# Substitutions in a minibinder against a Pseudomonas antitoxin protein

The target is the antitoxin Xre/MbcA/ParS-like toxin-binding domain-containing protein from Pseudomonas, possibly a single domain of it.

Target sequence: MEALFNASTSTLERRQRQQQPLSLVASERLDRIAMIASHALRVLETPERAGKWLITRNTALGGHTPLHLCDTAIGSAQVHQALEACVRT

Starting minibinder sequence: MSDKELAERFLKAMELLQLNSGAFTKSDFAWIVDNFAYLYKRLRRIYKDPETSPELKKKIRKAKKIYEKFKEKAEQ

This is the structural model for those sequences.
């Protein structure tokens, strides 16, 4: 009955006990990622283009992938700015 | 933030990521799963709460379906 991810289950239990403050951080990350995905879809017009852009290293973003930058507020702002630059061009 | 708002935002994020996921790699799905694991556990506890409305339980069920598909793709 145990999942193939026993180590993952144990990790989640520890995070729950210790992460009351982190629920706000996780909620903010959720919002950032949802907003970036929605923004990318609007700018790039198709899910395929948006998805590819989100996982492709971007020189305007210091060689990082846009999706992975969304774990911080600063990274997300840079991603929004990069998307807006696509519109102006 | 309310339980309803949390579930709605979680479901929206899952739907948008799924829609955009055609080119995602296994490691991208793993990144997503790890980053949302805490909130997913919270939503499952909300699902078990007897005061949770049927409408909210339905949203949580939809979000679970997508999240579990991401977990499967993270594993291959």
């Amino acid at each position: 009955m145990e999942a193939l991810f026993n180590a993952s289950t144990s990790t989640l239990e520890r995070r729950q006990r210790q992460q009351q403050p982190l629920s706000l951080v996780a909620s903010e990350r959720l919002d950032r990622i949802a907003m970036i995905a929605s923004h990318a879809l609007r700018v790039l017009e198709t899910p395929e283009r948006a998805g590819k852009w989100l996982i492709t290293r971007n020189t305007a973003l210091g060689g990082h992938t846009p999706l992975h930058l969304c774990d911080t507020a600063i990274g997300s702002a840079q991603v929004h700015q990069a998307l807006e630059a696509c519109v102006r061009t | 933030m309310s339980d309803k708002e949390l579930a709605e935002r979680f479901l929206k994020a899952m739907e948008l990521l799924q829609l955009n996921s055609g080119a995602f790699t296994k490691s991208d799905f793993a990144w997503i799963v790890d980053n949302f694991a805490y909130l997913y556990k919270r939503l499952r506890r909300i699902y078990k709460d007897p005061e949770t409305s049927p409408e909210l339980k339905k949203k949580i069920r939809k979000a679970k379906k997508i999240y579990e598909k991401f977990k499967e793709k993270a594993e291959q």

All structures and binding changes described here are computational predictions, not measurements.

## Step 1: arginine 9 to tyrosine

In the starting design, the initial reference, Arg9 of helix 1 lies against target Asp31 and forms a salt bridge with it. In the model, tyrosine here appears to compromise binding severely. The variant cannot be placed reliably on the target. Losing the positive charge opposite Asp31 is a likely cause.

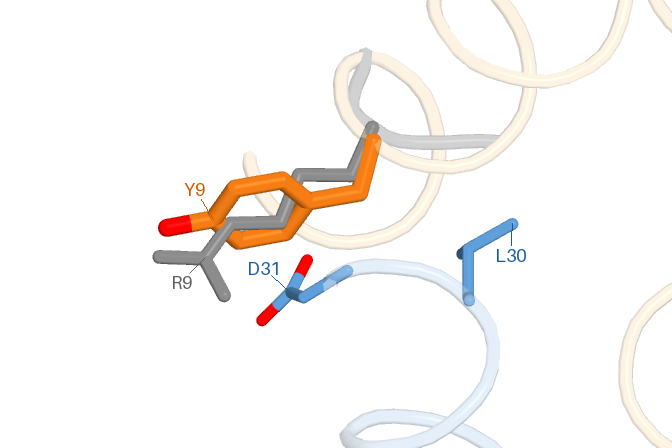
Arginine 9 (gray) to tyrosine (orange), overlaid on the reference pose, with target Leu30 and Asp31 in blue. The close-ups each come from a single predicted structure, whose polar contacts are dashed; only those that persist from model to model count as bonds in the text.

## Step 2: phenylalanine 24 to leucine

Phe24, in the loop between binder helices 1 and 2, rests on target Gly51 and Ile55. Leucine makes for a much worse predicted binder, with no dependable bound structure. Glycine leaves an open patch on a helix surface, which a broad ring may cover better than a branched side chain.

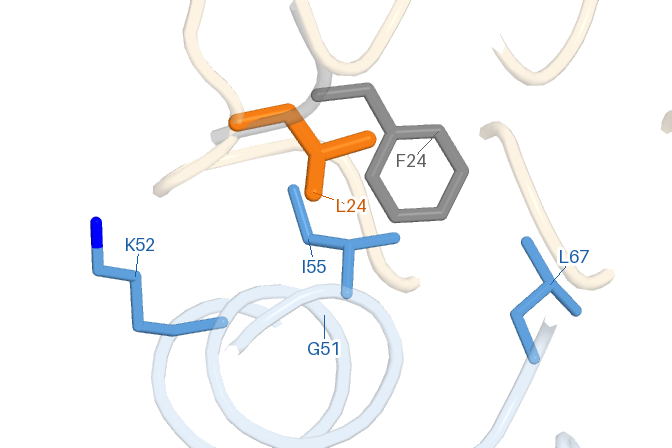
Phenylalanine 24 to leucine, with target Gly51, Lys52, Ile55 and Leu67.

## Step 3: phenylalanine 24 to valine

The same binder ring over target Gly51 and Ile55 now gives way to valine, which is expected to worsen binding sharply. The pose is again uncertain. Valine is shorter than leucine, and together the two results suggest that hydrophobicity without the ring's size and shape is insufficient.

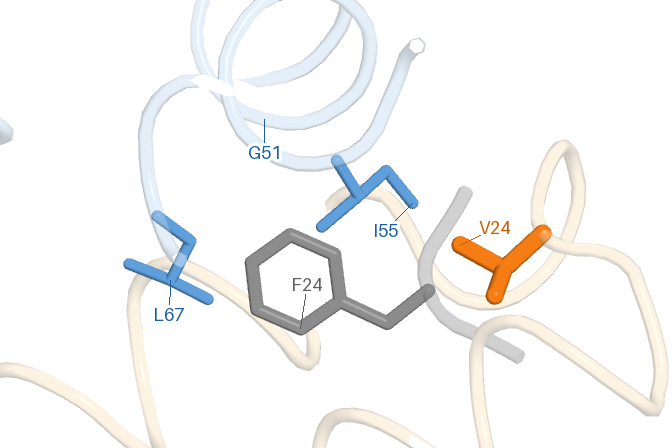
Phenylalanine 24 to valine, with target Gly51, Ile55 and Leu67.

## Step 4: alanine 23 to serine

Ala23, also in the binder's loop, touches target Lys52. Predicted binding by the serine variant surpasses that of the reference, and Ser23 is carried forward. Serine touches the same lysine, so the contacts do not explain the gain. Its hydroxyl may simply suit the polar surroundings better.

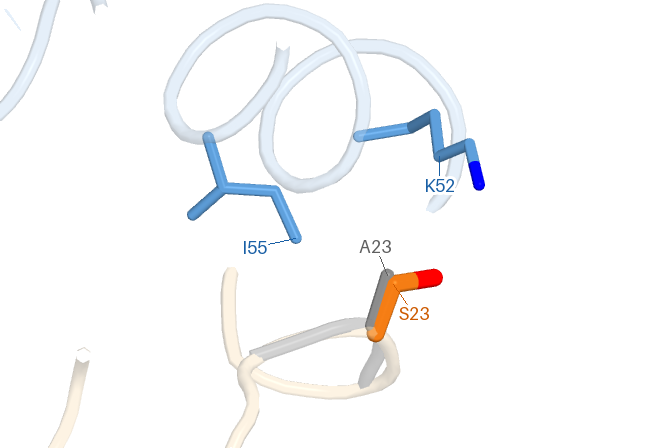
Alanine 23 to serine, with target Lys52 and Ile55.

## Step 5: lysine 12 to phenylalanine

Lys12, in binder helix 1, has no persistent contact with the target. By the calculation, phenylalanine appears to weaken binding greatly. No trustworthy pose emerges, and no lost contact accounts for this. Exchanging a charge for a bulky hydrophobic ring might disturb the binder's own structure or its docking.

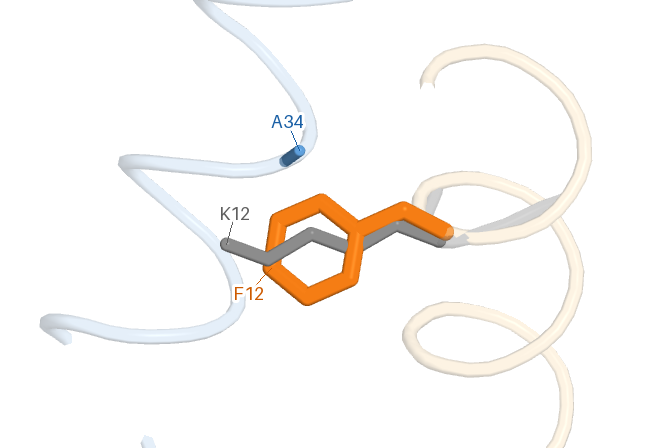
Lysine 12 to phenylalanine, overlaid on the reference pose, with target Ala34.

## Step 6: alanine 13 to valine

Ala13 of binder helix 1 sits against target Leu30. Valine makes for a far poorer binder in the model, and its placement on the target is unresolved. The branched side chain may crowd a space that fits only a methyl group, and valine also favors helices less than alanine does.

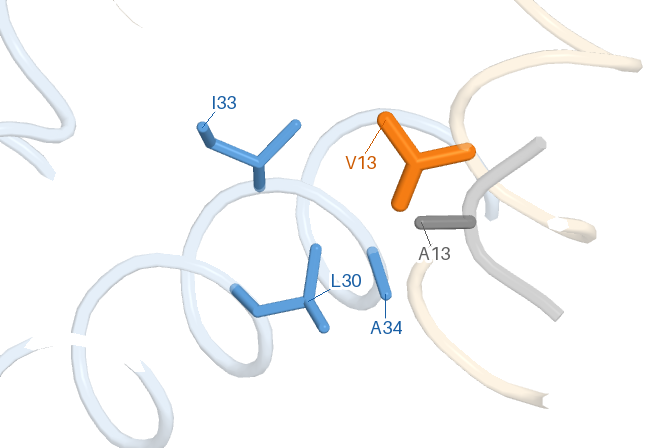
Alanine 13 to valine, with target Leu30, Ile33 and Ala34.

## Step 7: aspartate 28 to methionine

Asp28, in binder helix 2, contacts target Ile55. It is replaced by methionine, which is predicted to reduce binding substantially. The new contacts cannot be assigned reliably. Aspartate hydrogen-bonds to target His68 in the starting design, though not in the current reference, hinting that the site suits a short polar residue.

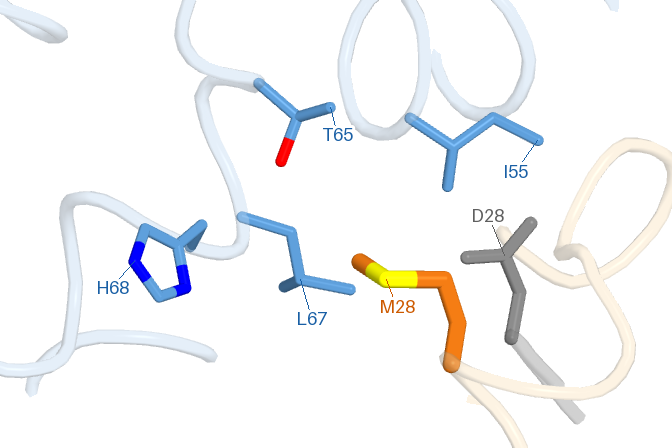
Aspartate 28 to methionine, with target Ile55, Thr65, Leu67 and His68.

## Step 8: serine 23 to glycine

The binder's Ser23 leans on target Lys52 from the loop. Computed binding by the glycine variant falls far behind that of the reference, so serine stays. The variant has no well-defined pose. Unlike alanine and serine, glycine lacks a side chain, and its flexibility may loosen the loop that positions binder Phe24.

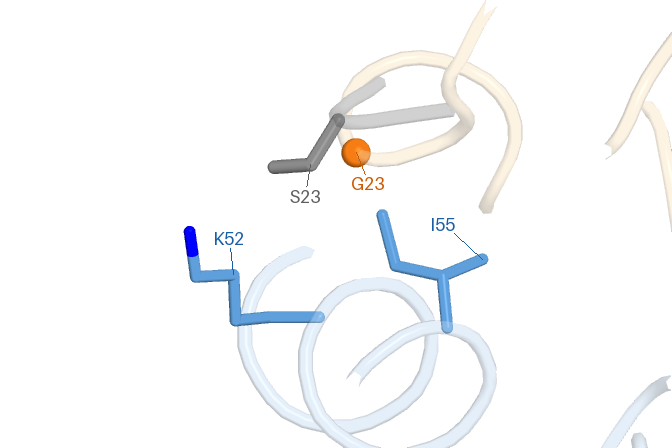
Serine 23 to glycine, overlaid on the reference pose, with target Lys52 and Ile55.

## Step 9: tryptophan 31 to histidine

Trp31 of binder helix 2 spans target Ile33, Leu67, His68 and Asp71. In the prediction, histidine appears to damage binding heavily, and the arrangement of the complex becomes uncertain. Its smaller, more polar ring probably cannot fill the space between the target helices as tryptophan does.

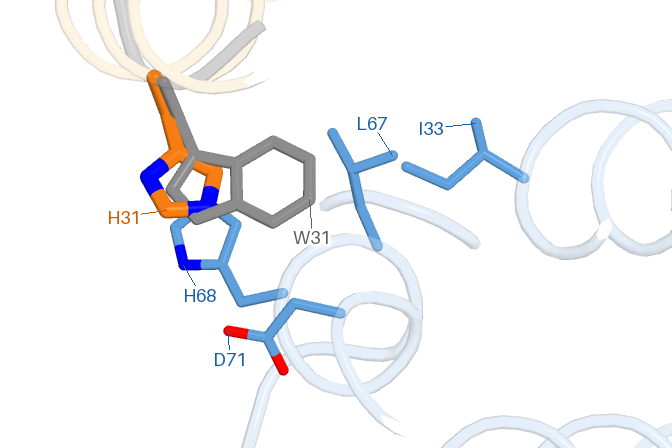
Tryptophan 31 to histidine, overlaid on the reference pose, with target Ile33, Leu67, His68 and Asp71.

## Step 10: leucine 16 to glutamate

Leu16, in binder helix 1, covers target Ala34. Glutamate makes for a worse predicted binder, and leucine is retained. The new side chain meets target Ser38 instead of Ala34. A plausible reading is that the carboxylate turns toward a polar neighbor and gives up a useful hydrophobic contact.

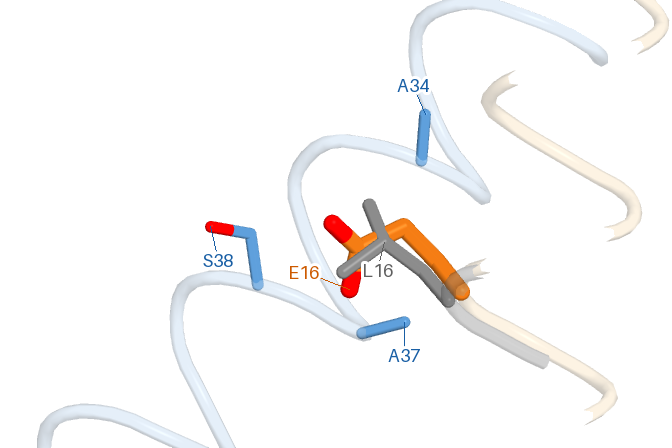
Leucine 16 to glutamate, with target Ala34, Ala37 and Ser38.

## Step 11: phenylalanine 10 to valine

Phe10 of binder helix 1 presses against target Leu30. This step introduces valine, which is expected to worsen binding by a wide margin. Val10 only grazes Leu30. Binder Ala13 also loses its contact with that leucine, and binder Asn20 loses a hydrogen bond to the backbone of target Ala37. The large ring therefore seems to help seat the whole helix.

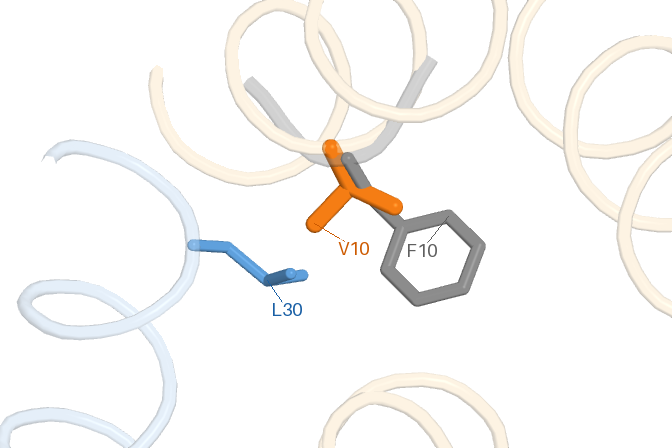
Phenylalanine 10 to valine, with target Leu30.

## Step 12: asparagine 35 to arginine

Asn35, in binder helix 2, lies against target Arg29 and hydrogen-bonds to it. Modelled binding by the arginine variant far exceeds that of the reference, and Arg35 joins Ser23 in the new reference. Arg35 still touches Arg29, without the hydrogen bond, and forms a salt bridge with target Asp71. That ion pair apparently outweighs the cost of bringing the positive charges of the arginines close together.

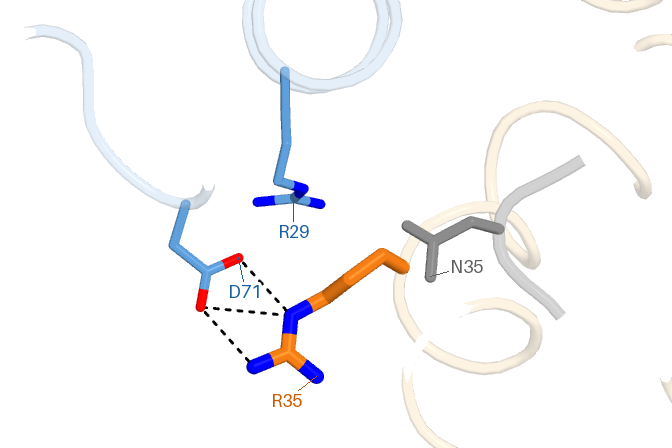
Asparagine 35 to arginine, with target Arg29 and Asp71.

## Step 13: arginine 9 to lysine

In the updated reference, binder Arg9 keeps its salt bridge to target Asp31. According to the model, lysine appears to impair binding, so arginine remains. Lys9 preserves the bridge and touches target Leu30 and Asp31. Binder Met1 and Phe36 gain contacts with target Ser27 and Arg29, respectively, while binder Ala13 parts from Leu30. Charge alone seems insufficient, perhaps because arginine's flat guanidinium group pairs with the carboxylate in a better geometry.

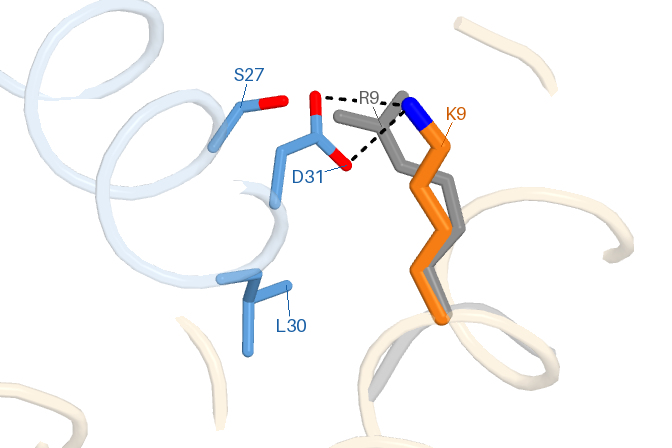
Arginine 9 to lysine, with target Ser27, Leu30 and Asp31.

## Step 14: tryptophan 31 to aspartate

Binder Trp31 now rests on target Ile33, Leu67 and His68. Aspartate makes for a much weaker binder in the calculation, with no credible pose. As with histidine, the loss of a large nonpolar surface is the probable cause, here possibly compounded by a negative charge near target Asp71.

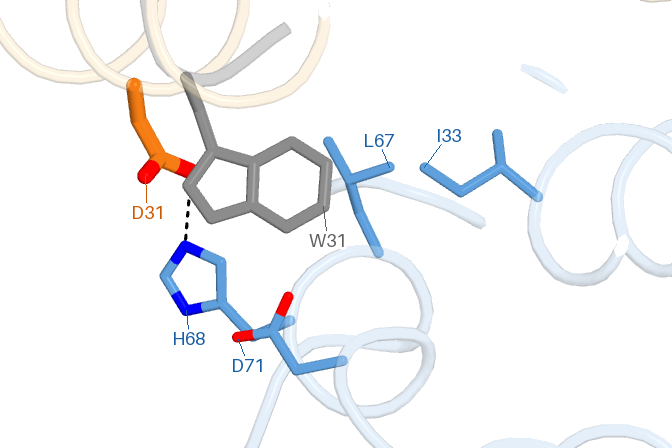
Tryptophan 31 to aspartate, with target Ile33, Leu67, His68 and Asp71.

## Step 15: asparagine 20 to glutamine

Asn20, in binder helix 1, hydrogen-bonds to the backbone of target Ala37. It becomes glutamine, which is predicted to improve binding and is adopted into the reference. Gln20 keeps the hydrogen bond and also nestles against target Ala37, Pro47 and Ala50. The extra methylene likely lets it reach this nonpolar patch without sacrificing the polar interaction.

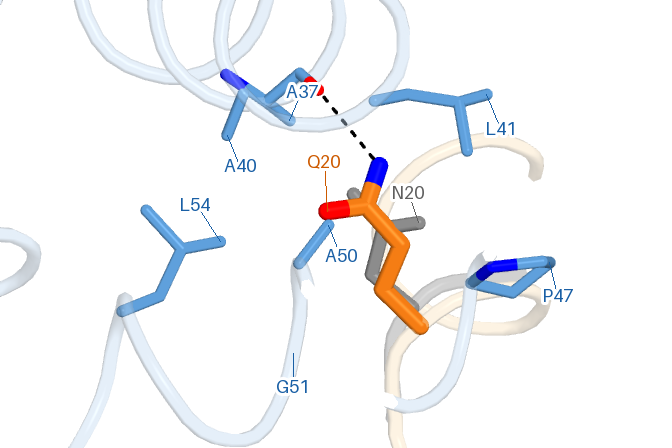
Asparagine 20 to glutamine, with surrounding target residues including Ala37, Pro47 and Ala50.

## Step 16: arginine 9 to methionine

Binder Arg9 is still paired with target Asp31. Predicted binding by the methionine variant lags far behind that of the reference, which stays unchanged. No reliable complex is obtained. Methionine is long but uncharged, and alongside tyrosine and lysine it suggests that positive charge matters most here, with arginine supplying it best.

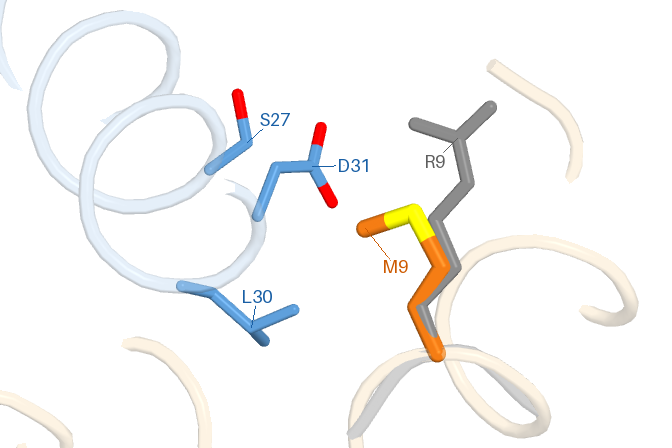
Arginine 9 to methionine, overlaid on the reference pose, with target Ser27, Leu30 and Asp31.

## The design with Gln20, Ser23 and Arg35

The best design combines alanine 23 to serine, asparagine 35 to arginine and asparagine 20 to glutamine. Its predicted binding is far better than that of the starting design, and its interface is modelled with confidence.

Final sequence: MSDKELAERFLKAMELLQLQSGSFTKSDFAWIVDRFAYLYKRLRRIYKDPETSPELKKKIRKAKKIYEKFKEKAEQ

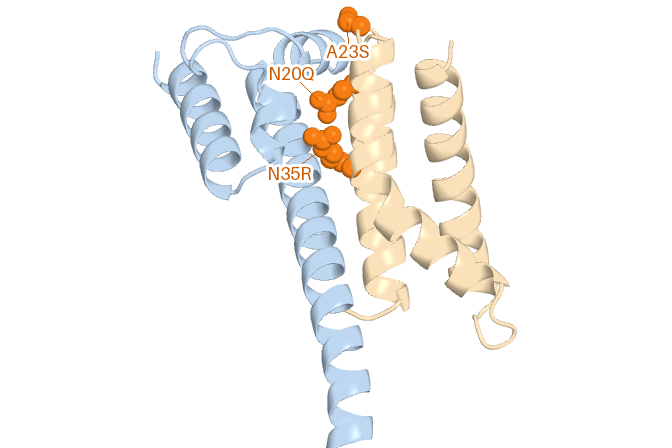
The final complex, with the target in pale blue, the binder in pale orange and the side chains that differ from the start as orange spheres.

## What the predictions favor

The predictions favor a closely fitted hydrophobic center. On the binder, this means phenylalanine at 10 and a small alanine at 13 against target Leu30, leucine at 16 over target Ala34, phenylalanine at 24 across target Gly51 and Ile55, and tryptophan at 31 among target Ile33, Leu67 and His68. Binder Leu17, Leu19, Ile32, Phe36, Tyr38 and Leu39 extend this surface, and Arg42 hydrogen-bonds to target Ser23, but these positions are untested.

Around that center, the model prefers arginines at binder positions 9 and 35, paired with target Asp31 and Asp71, and glutamine at 20, which combines a backbone hydrogen bond with nonpolar contact. It also prefers the binder's Asp28 to methionine, and Ser23 to alanine or glycine, although that serine has no steady target contact in the final complex.

The substitutions to avoid, by these predictions, are those that shrink the aromatic residues at binder positions 10, 24 and 31, remove the charge at 9, add bulk at 13, put an acid at 16 or place glycine at 23. Even a residue with no lasting target contact, such as binder Lys12, may not tolerate a large hydrophobic replacement.